Nanobody mutations against a phage gp6-like head-tail connector protein

The target was the phage gp6-like head-tail connector protein from Eubacteriales.

Target sequence: MPIPEEYQDLVRSYCQEPEPDEADLLALNQAWDSSAAYLEGAGVSRPPVENVARTALWLGVMLPMVLDGYDQRGAQFEQGKLQDNPVFRRKLVQLKLTEPLPEEAGP

Starting nanobody, numbered sequentially along the chain: QVQLQESGGGLVQAGSSLRLACAATGSLPRILLMGWYRQAPGKQRGMVAIIFASRKTKYADSVKGRFTISRDNAKNTVYLQMNSLKPEDTATYYCHALGFDLRRYGVDANLYWGQGTQVTVSS

This is the structural model for those sequences.
Amino acid sequence: MPIPEEYQDLVRSYCQEPEPDEADLLALNQAWDSSAAYLEGAGVSRPPVENVARTALWLGVMLPMVLDGYDQRGAQFEQGKLQDNPVFRRKLVQLKLTEPLPEEAGP
Amino acid sequence: QVQLQESGGGLVQAGSSLRLACAATGSLPRILLMGWYRQAPGKQRGMVAIIFASRKTKYADSVKGRFTISRDNAKNTVYLQMNSLKPEDTATYYCHALGFDLRRYGVDANLYWGQGTQVTVSS
Repeated sequence: MPIPEEYQDLVRSYCQEPEPDEADLLALNQAWDSSAAYLEGAGVSRPPVENVARTALWLGVMLPMVLDGYDQRGAQFEQGKLQDNPVFRRKLVQLKLTEPLPEEAGP
Repeated sequence: QVQLQESGGGLVQAGSSLRLACAATGSLPRILLMGWYRQAPGKQRGMVAIIFASRKTKYADSVKGRFTISRDNAKNTVYLQMNSLKPEDTATYYCHALGFDLRRYGVDANLYWGQGTQVTVSS
């Protein structure tokens, strides 16, 4: 699944690819899809955007994961792995522990 | 720090129109979205409309077809054009922005809220 239109500019800026060519765009979309799938498998769903506090936290975890996957397309990033970053870990744990119940959809 | 300055609220009769404006000033991180939320007495604050940097929009069902959000990126200002106002639209309207200070592994999200502007729609 490609990067949603509303997040494209943010992802491209974070990954330092403001004008990606076709191959880079494919790699960004693949990194996004893999990161979203990982979070879904860990019990963290993409929040509705109107839940701005949770969207902020979710993107704070997604963006580093996407960058990590994007950088590793050339087998480059082995030092300072994201899983060892304490700020990232704390945010990820917070997301998992606070996942809303499915029936929490607003009016 | 980002400061949000709201304007345009007031007292109007049902069926009237009103235009809210919200200007974002200060040290601006990358803004993902701006928007309007509203809260009537005894109610929870709810989304009215949001607009992304991409110009994609989302509206609450209760305002679709009557309200239009728009954005002037050069001024970092969003507008809410409110047409066919109803007494049920009476609320304090809050401007909101979600921005990010981008760092490689230290993404910091910032939630900004205005002080609110009152919109009162009399029958």

All structures and outcomes here were computed, and none was checked by experiment.

Mutant 1. Isoleucine in place of His96, in the nanobody's CDR3, left predicted binding about the same. The histidine had rested against the target's Val52, which the isoleucine only grazed. Nanobody Leu33 came into contact with that valine, while Tyr105 lost touch with target Leu82. The starting design remained the incumbent.

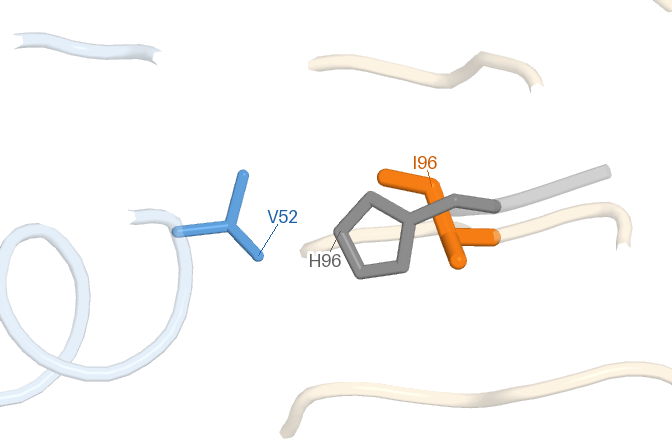
Isoleucine in place of His96 beside target Val52, with the old side chain in gray, the new one in orange and target residues in blue. Throughout, dashed lines are the polar contacts of just the one model drawn; a bond that most other predictions lack is treated as absent in the text.

Mutant 2. With isoleucine in place of Phe100 in CDR3, the design badly underperformed in silico and was dropped. The phenyl ring had lain against the target's helical residues Leu10 and Leu59, whereas the mutant could not be placed reliably on the target. Both side chains are hydrophobic, so the ring's reach or flat shape probably mattered.

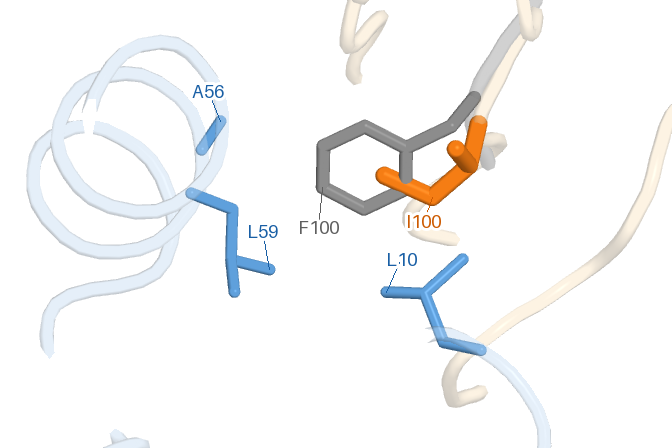
Isoleucine in place of Phe100, with target Leu10, Ala56 and Leu59.

Mutant 3. Isoleucine in place of Leu98, also in CDR3, was predicted to impair binding severely. The leucine had covered target Ala56, and no dependable complex emerged without it. Isoleucine has the same volume but branches closer to the backbone, which may fit poorly against this helix. Leu98 stayed.

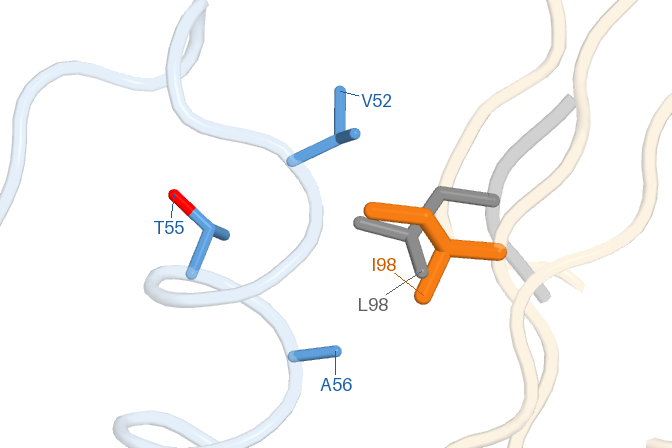
Isoleucine in place of Leu98, with target Val52, Thr55 and Ala56.

Mutant 4. Glutamine in place of Leu32 in CDR1 was predicted to diminish binding sharply and was discarded. The leucine had nestled against target Tyr7 and Leu10; with glutamine, the nanobody's position became uncertain. A polar amide was plausibly a poor partner for that largely nonpolar surface.

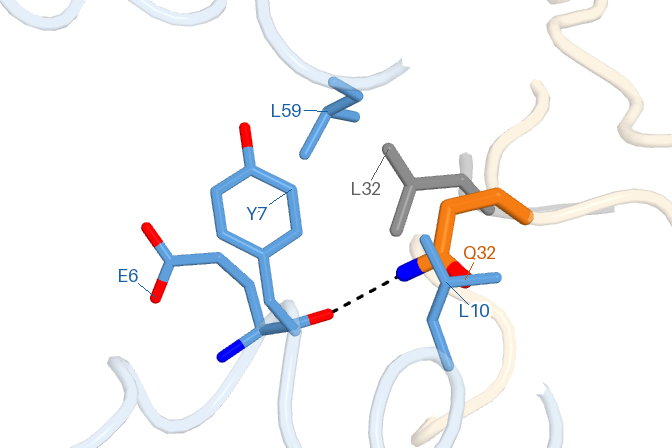
Glutamine in place of Leu32, with target Glu6, Tyr7, Leu10 and Leu59.

Mutant 5. The design with phenylalanine in place of Lys58, at the edge of CDR2, outperformed the incumbent in silico and replaced it. The lysine's salt bridge to target Glu50 gave way to ring contacts with target Glu6 and Val49, and nanobody Phe52 reached target Tyr7. Elsewhere, nanobody Arg30 left target Leu10, and Arg104 lost its backbone hydrogen bond to target Tyr14. Covering the valine and the glutamate's carbon chain was apparently worth more than the ion pair.

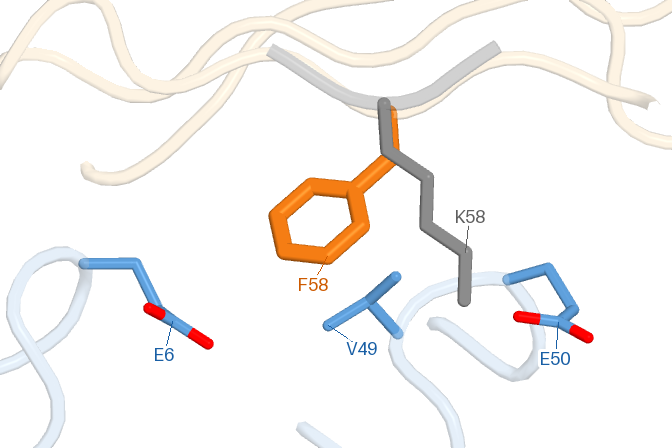
Phenylalanine in place of Lys58, with target Glu6, Val49 and Glu50.

Mutant 6. Valine in place of Leu111, near the end of CDR3, was predicted to impair binding. The leucine had spanned target Val52 and Ala53, but the valine reached only Val52. Although nanobody Phe100 gained contact with target Leu63, the shorter side chain probably covered too little of the helix. The incumbent stood.

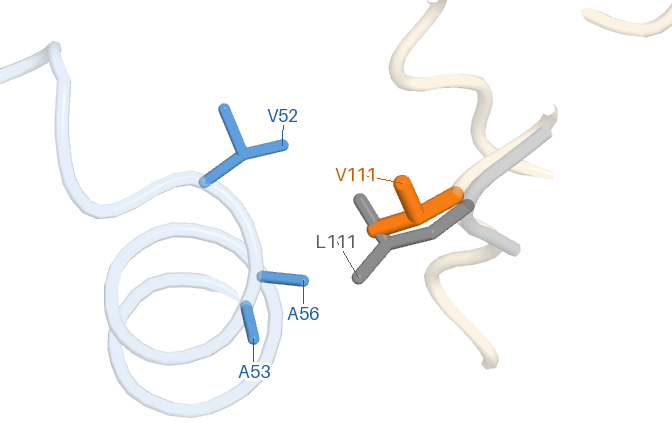
Valine in place of Leu111, with target Val52, Ala53 and Ala56.

Mutant 7. Threonine in place of Ser54 in CDR2, together with aspartate in place of Gly106 in CDR3, made little difference in silico. The serine had brushed target Glu5 and Glu6, while the threonine met Asp9. The glycine's backbone hydrogen bond to target Lys91 disappeared, and the aspartate only skimmed Val87. Nanobody Arg103 gained a backbone hydrogen bond to target Tyr14, Arg104 a salt bridge to target Asp71, and Tyr105 a hydrogen bond to target Asp68. These polar additions brought no net benefit, and neither mutation was kept.

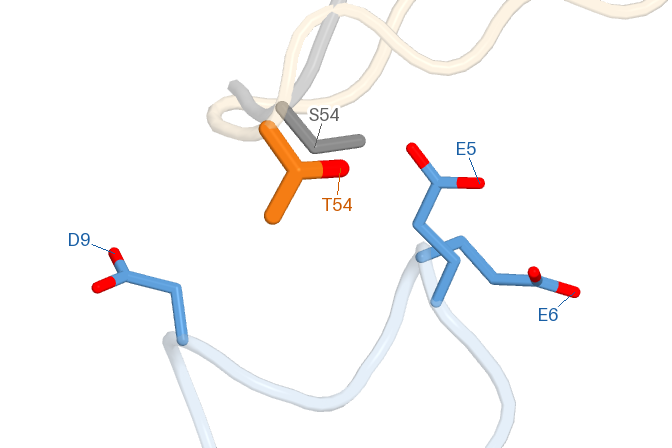
Threonine in place of Ser54, with target Glu5, Glu6 and Asp9.

Mutant 8. Alanine in place of Leu32 in CDR1 underperformed in silico and was set aside. It retained the leucine's contact with target Leu10 but fell short of Tyr7. Nanobody Val107 also came away from target Tyr14, Gly60 and Leu63, although Arg104 regained its backbone bond to target Tyr14 and Leu111 reached target Ala56. Taken with the glutamine result, this suggested that position 32 needed both nonpolar character and sufficient bulk.

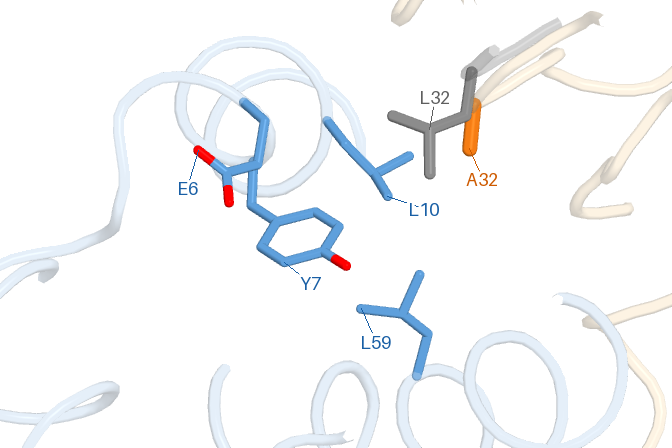
Alanine in place of Leu32, with target Glu6, Tyr7, Leu10 and Leu59.

Mutant 9. Arginine in place of Ile50 in CDR2 and isoleucine in place of Val107 in CDR3 were together predicted to diminish binding greatly. Ile50 had touched target Val49. Val107 had sat among target Tyr14, Gly60, Leu63 and Pro64, its backbone hydrogen-bonded to Lys91. The mutant yielded no trustworthy arrangement and was rejected. A charge beside the target's valine or crowding at position 107 could each have been responsible.

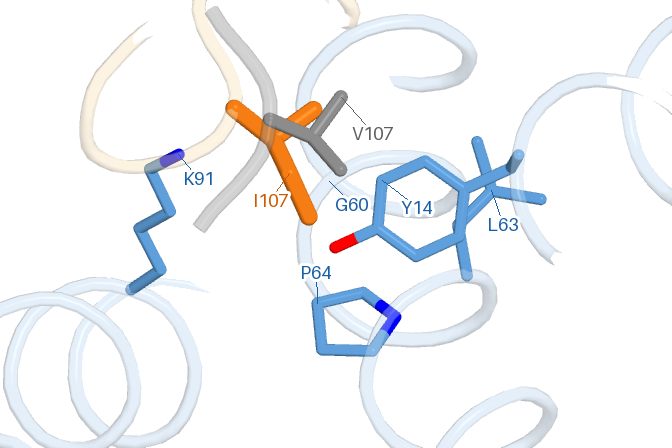
Isoleucine in place of Val107, with target Tyr14, Gly60, Leu63, Pro64 and Lys91.

Mutant 10. Glutamate in place of Leu98 in CDR3 fell far below the incumbent in silico and was not retained. Where the leucine had met target Ala56, there was no longer a reliable complex to inspect. An alanine side chain offers a carboxylate nothing to pair with, and the earlier isoleucine result suggested that shape mattered here as well as polarity.

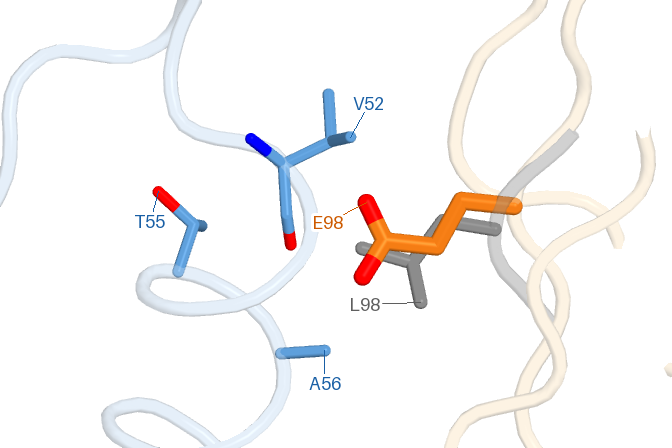
Glutamate in place of Leu98, with target Val52, Thr55 and Ala56.

Mutant 11. Combining isoleucine in place of His96 with aspartate in place of Gly106, both in CDR3, was predicted to boost binding. The isoleucine kept the histidine's contact with target Val52. Position 106 exchanged its backbone bond to target Lys91 for a hydrogen bond to Asn85, in a target loop. Nanobody Leu33 also met target Val52, Phe100 reached target Leu63, and Arg103 made a backbone hydrogen bond to target Tyr14. Each mutation had appeared in an earlier neutral mutant, so neither could be credited alone. Both passed into the new incumbent.

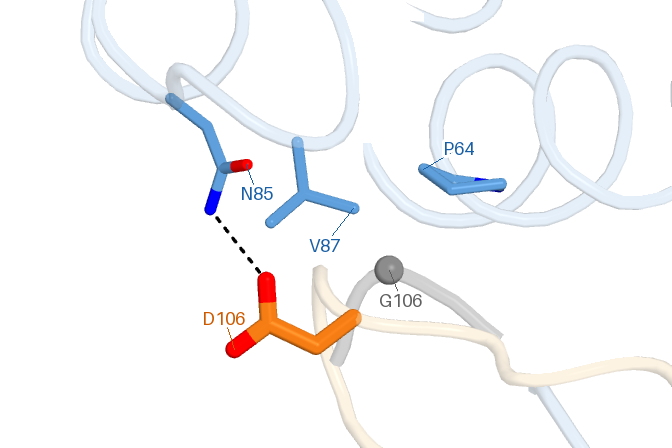
Aspartate in place of Gly106, with target Pro64, Asn85 and Val87.

Mutant 12. Tyrosine in place of Phe100 in CDR3 was predicted to diminish binding. The phenylalanine had contacted target Leu10, Leu59 and Leu63, but the tyrosine held only Leu10. Its hydroxyl may have been hard to accommodate among the leucines. With isoleucine also disfavored, the site seemed to prefer a wholly nonpolar ring, and Phe100 was kept.

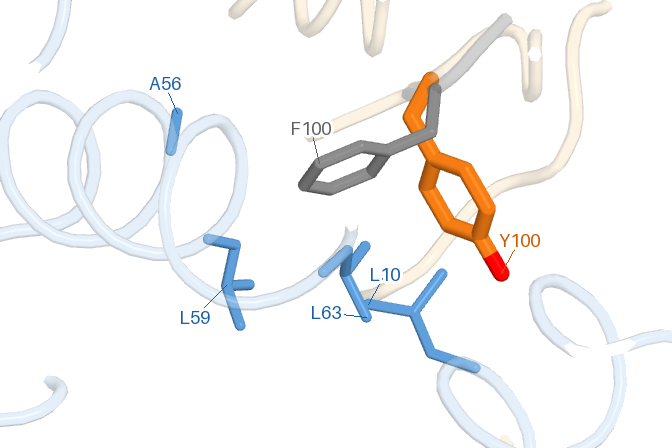
Tyrosine in place of Phe100, with target Leu10, Ala56, Leu59 and Leu63.

Mutant 13. The design carrying leucine in place of Val107 in CDR3 underperformed in silico. The leucine preserved the valine's contacts with target Tyr14, Gly60 and Leu63 and its backbone bond to Lys91, but lost Pro64. Nanobody Leu102 also left target Leu10, and Arg103 lost its backbone bond to target Tyr14. The larger side chain may have displaced the loop from a snug site. Val107 remained.

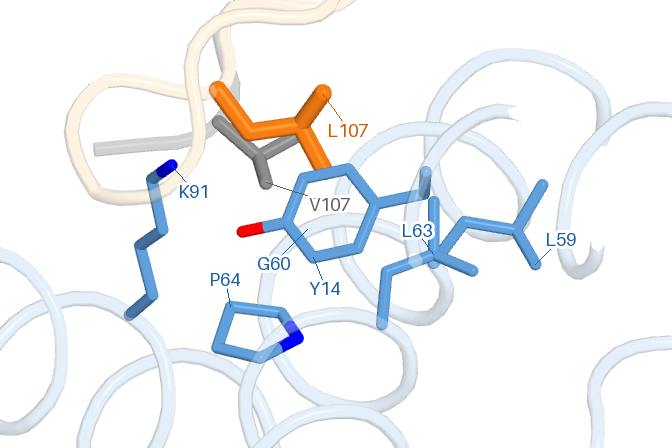
Leucine in place of Val107, with target Tyr14, Leu59, Gly60, Leu63, Pro64 and Lys91.

Mutant 14. Phenylalanine in place of Ala109 in CDR3 was predicted to improve binding, and this mutant became the incumbent. The alanine had touched only target Ala56, whereas the ring extended to Leu10 and Leu59 as well. Nanobody Phe100 gave up target Leu59 and Leu63, and Lys56 lost its salt bridge to target Glu6. The new ring appeared to fill hydrophobic space between the target's helices well enough to outweigh those losses.

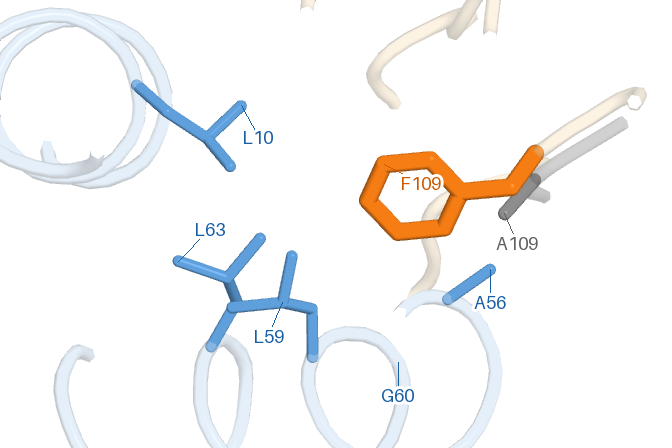
Phenylalanine in place of Ala109, with target Leu10, Ala56, Leu59, Gly60 and Leu63.

Mutant 15. Isoleucine in place of Leu32 in CDR1, paired with phenylalanine in place of Tyr105 in CDR3, was predicted to impair binding heavily. Position 32 still touched target Leu10. In the incumbent, Tyr105 had lain against target Leu67 and made a backbone hydrogen bond to Tyr14; the phenylalanine lost both and only grazed Tyr14. Nanobody Phe109 gained target Gly60. The visible losses were at position 105, but the altered branching at position 32 could also have contributed. Both mutations were dropped.

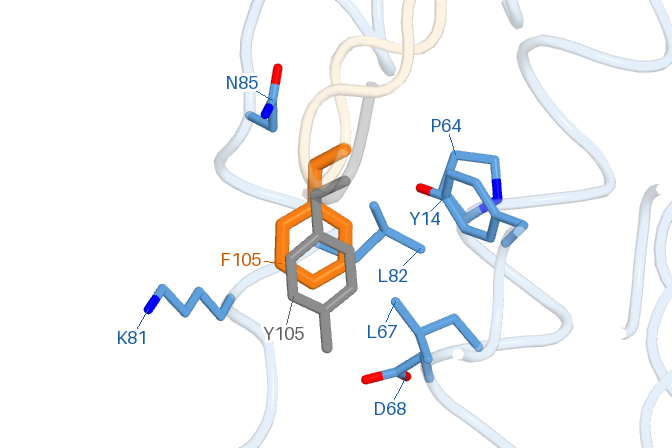
Phenylalanine in place of Tyr105, with target residues including Tyr14, Pro64, Leu67 and Asp68.

Mutant 16. Isoleucine in place of Leu111 in CDR3 performed on a par with the incumbent in silico. The leucine by now touched only target Val52, and the isoleucine added Ala53, while nanobody Leu33 lost contact with Val52. Set beside the earlier valine result, this suggested that size mattered more than branching here. Leu111 was retained.

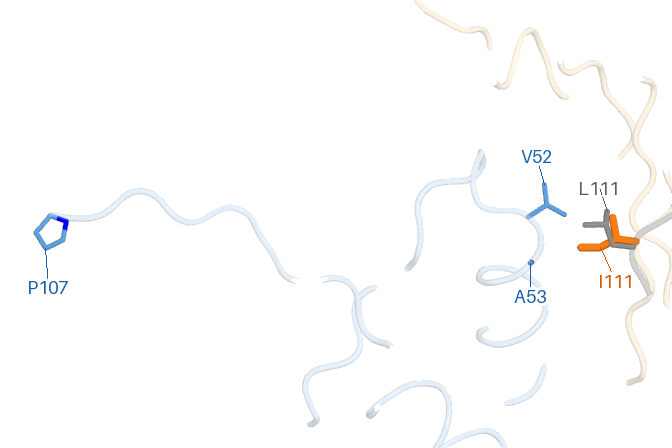
Isoleucine in place of Leu111, with target Val52, Ala53 and Pro107.

Mutant 17. Predicted binding was essentially unchanged with asparagine in place of Asp106 in CDR3. In the incumbent, the aspartate formed a salt bridge with target Lys91 and a backbone hydrogen bond to Tyr14. The asparagine made only a hydrogen bond to Lys91. A neutral polar partner for the lysine therefore seemed sufficient, though the incumbent kept Asp106.

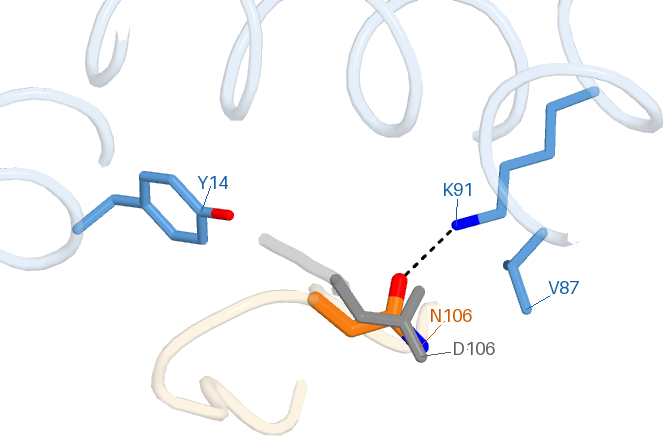
Asparagine in place of Asp106, with target Tyr14, Val87 and Lys91.

Mutant 18. Alanine in place of Leu98 and asparagine in place of Asp106, both in CDR3, together underperformed by a wide margin in silico and were discarded. The leucine had covered target Val52 and Ala56, while the alanine scarcely reached Val52. Position 106 traded its bonds to target Tyr14 and Lys91 for contact with Val87, and nanobody Asp108 took up a salt bridge with Lys91. Since the asparagine alone had been neutral, the loss of leucine's bulk was the likelier cause.

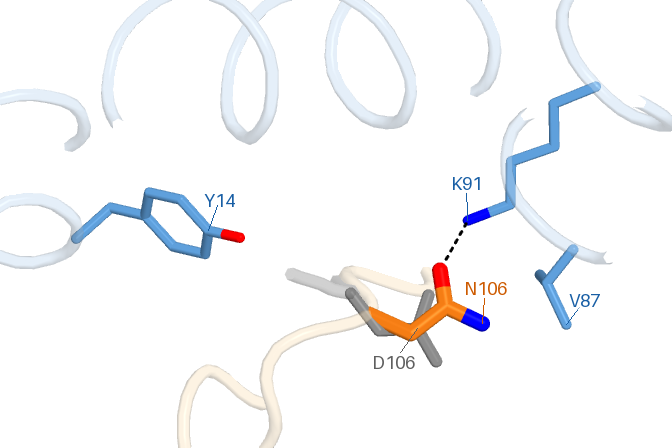
Asparagine in place of Asp106 in the mutant also carrying Ala98, with target Tyr14, Val87 and Lys91.

Mutant 19. Arginine in place of Phe58, at the edge of CDR2, was predicted to diminish binding and was not adopted. It kept the ring's contact with target Val49 but lost Glu6, as did nanobody Lys56. No salt bridge appeared despite the nearby target glutamates. As with the original lysine, a flexible positive side chain seemed less suited to this surface than a ring.

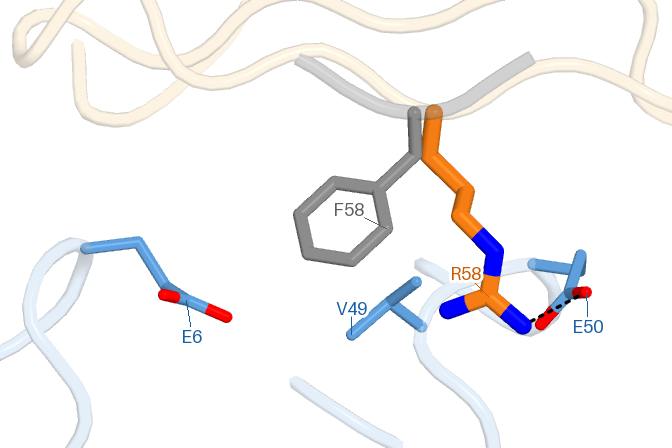
Arginine in place of Phe58, with target Glu6, Val49 and Glu50.

The best design overall was mutant 14, which carried Phe58, Ile96, Asp106 and Phe109. It far outperformed the starting nanobody in silico, and its interface was predicted with confidence.

Final sequence: QVQLQESGGGLVQAGSSLRLACAATGSLPRILLMGWYRQAPGKQRGMVAIIFASRKTFYADSVKGRFTISRDNAKNTVYLQMNSLKPEDTATYYCIALGFDLRRYDVDFNLYWGQGTQVTVSS

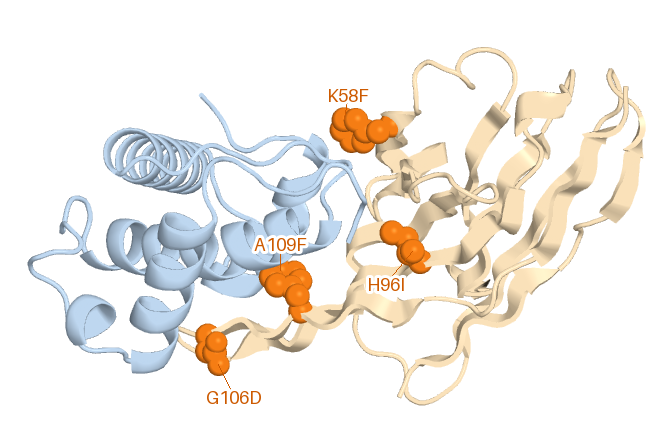
The final complex, with the target in pale blue, the nanobody in pale orange and the side chains that differ from the start as orange spheres.

For this target, the predictions favor well-fitted hydrophobic side chains over the helical surface formed by its Leu10, Val52, Ala56, Leu59 and Leu63. On the nanobody, that means leucine at 32 and 98, phenylalanine at 100 and 109, compact valine at 107, and leucine or isoleucine at 111. Phenylalanine at 58 is preferred against target Glu6 and Val49, alongside nanobody Ile50 and Phe52. Position 106 accepts aspartate or asparagine near target Lys91, although the aspartate's predicted benefit appeared only together with Ile96. The favored model also has nanobody Tyr105 against target Leu67, and hydrogen bonds from the CDR3 backbone to target Tyr14 and Lys91, from Arg30 to target Ser13, and from framework Tyr37 to the backbone of target Glu50.

The predictions disfavor polar or charged replacements at nanobody positions 32 and 98, smaller side chains at 32, 98 and 111, and a positive charge at 58. They also caution against seemingly conservative swaps, namely isoleucine at 98, isoleucine or tyrosine at 100, and leucine at 107, where exact shape appears to count as much as hydrophobicity.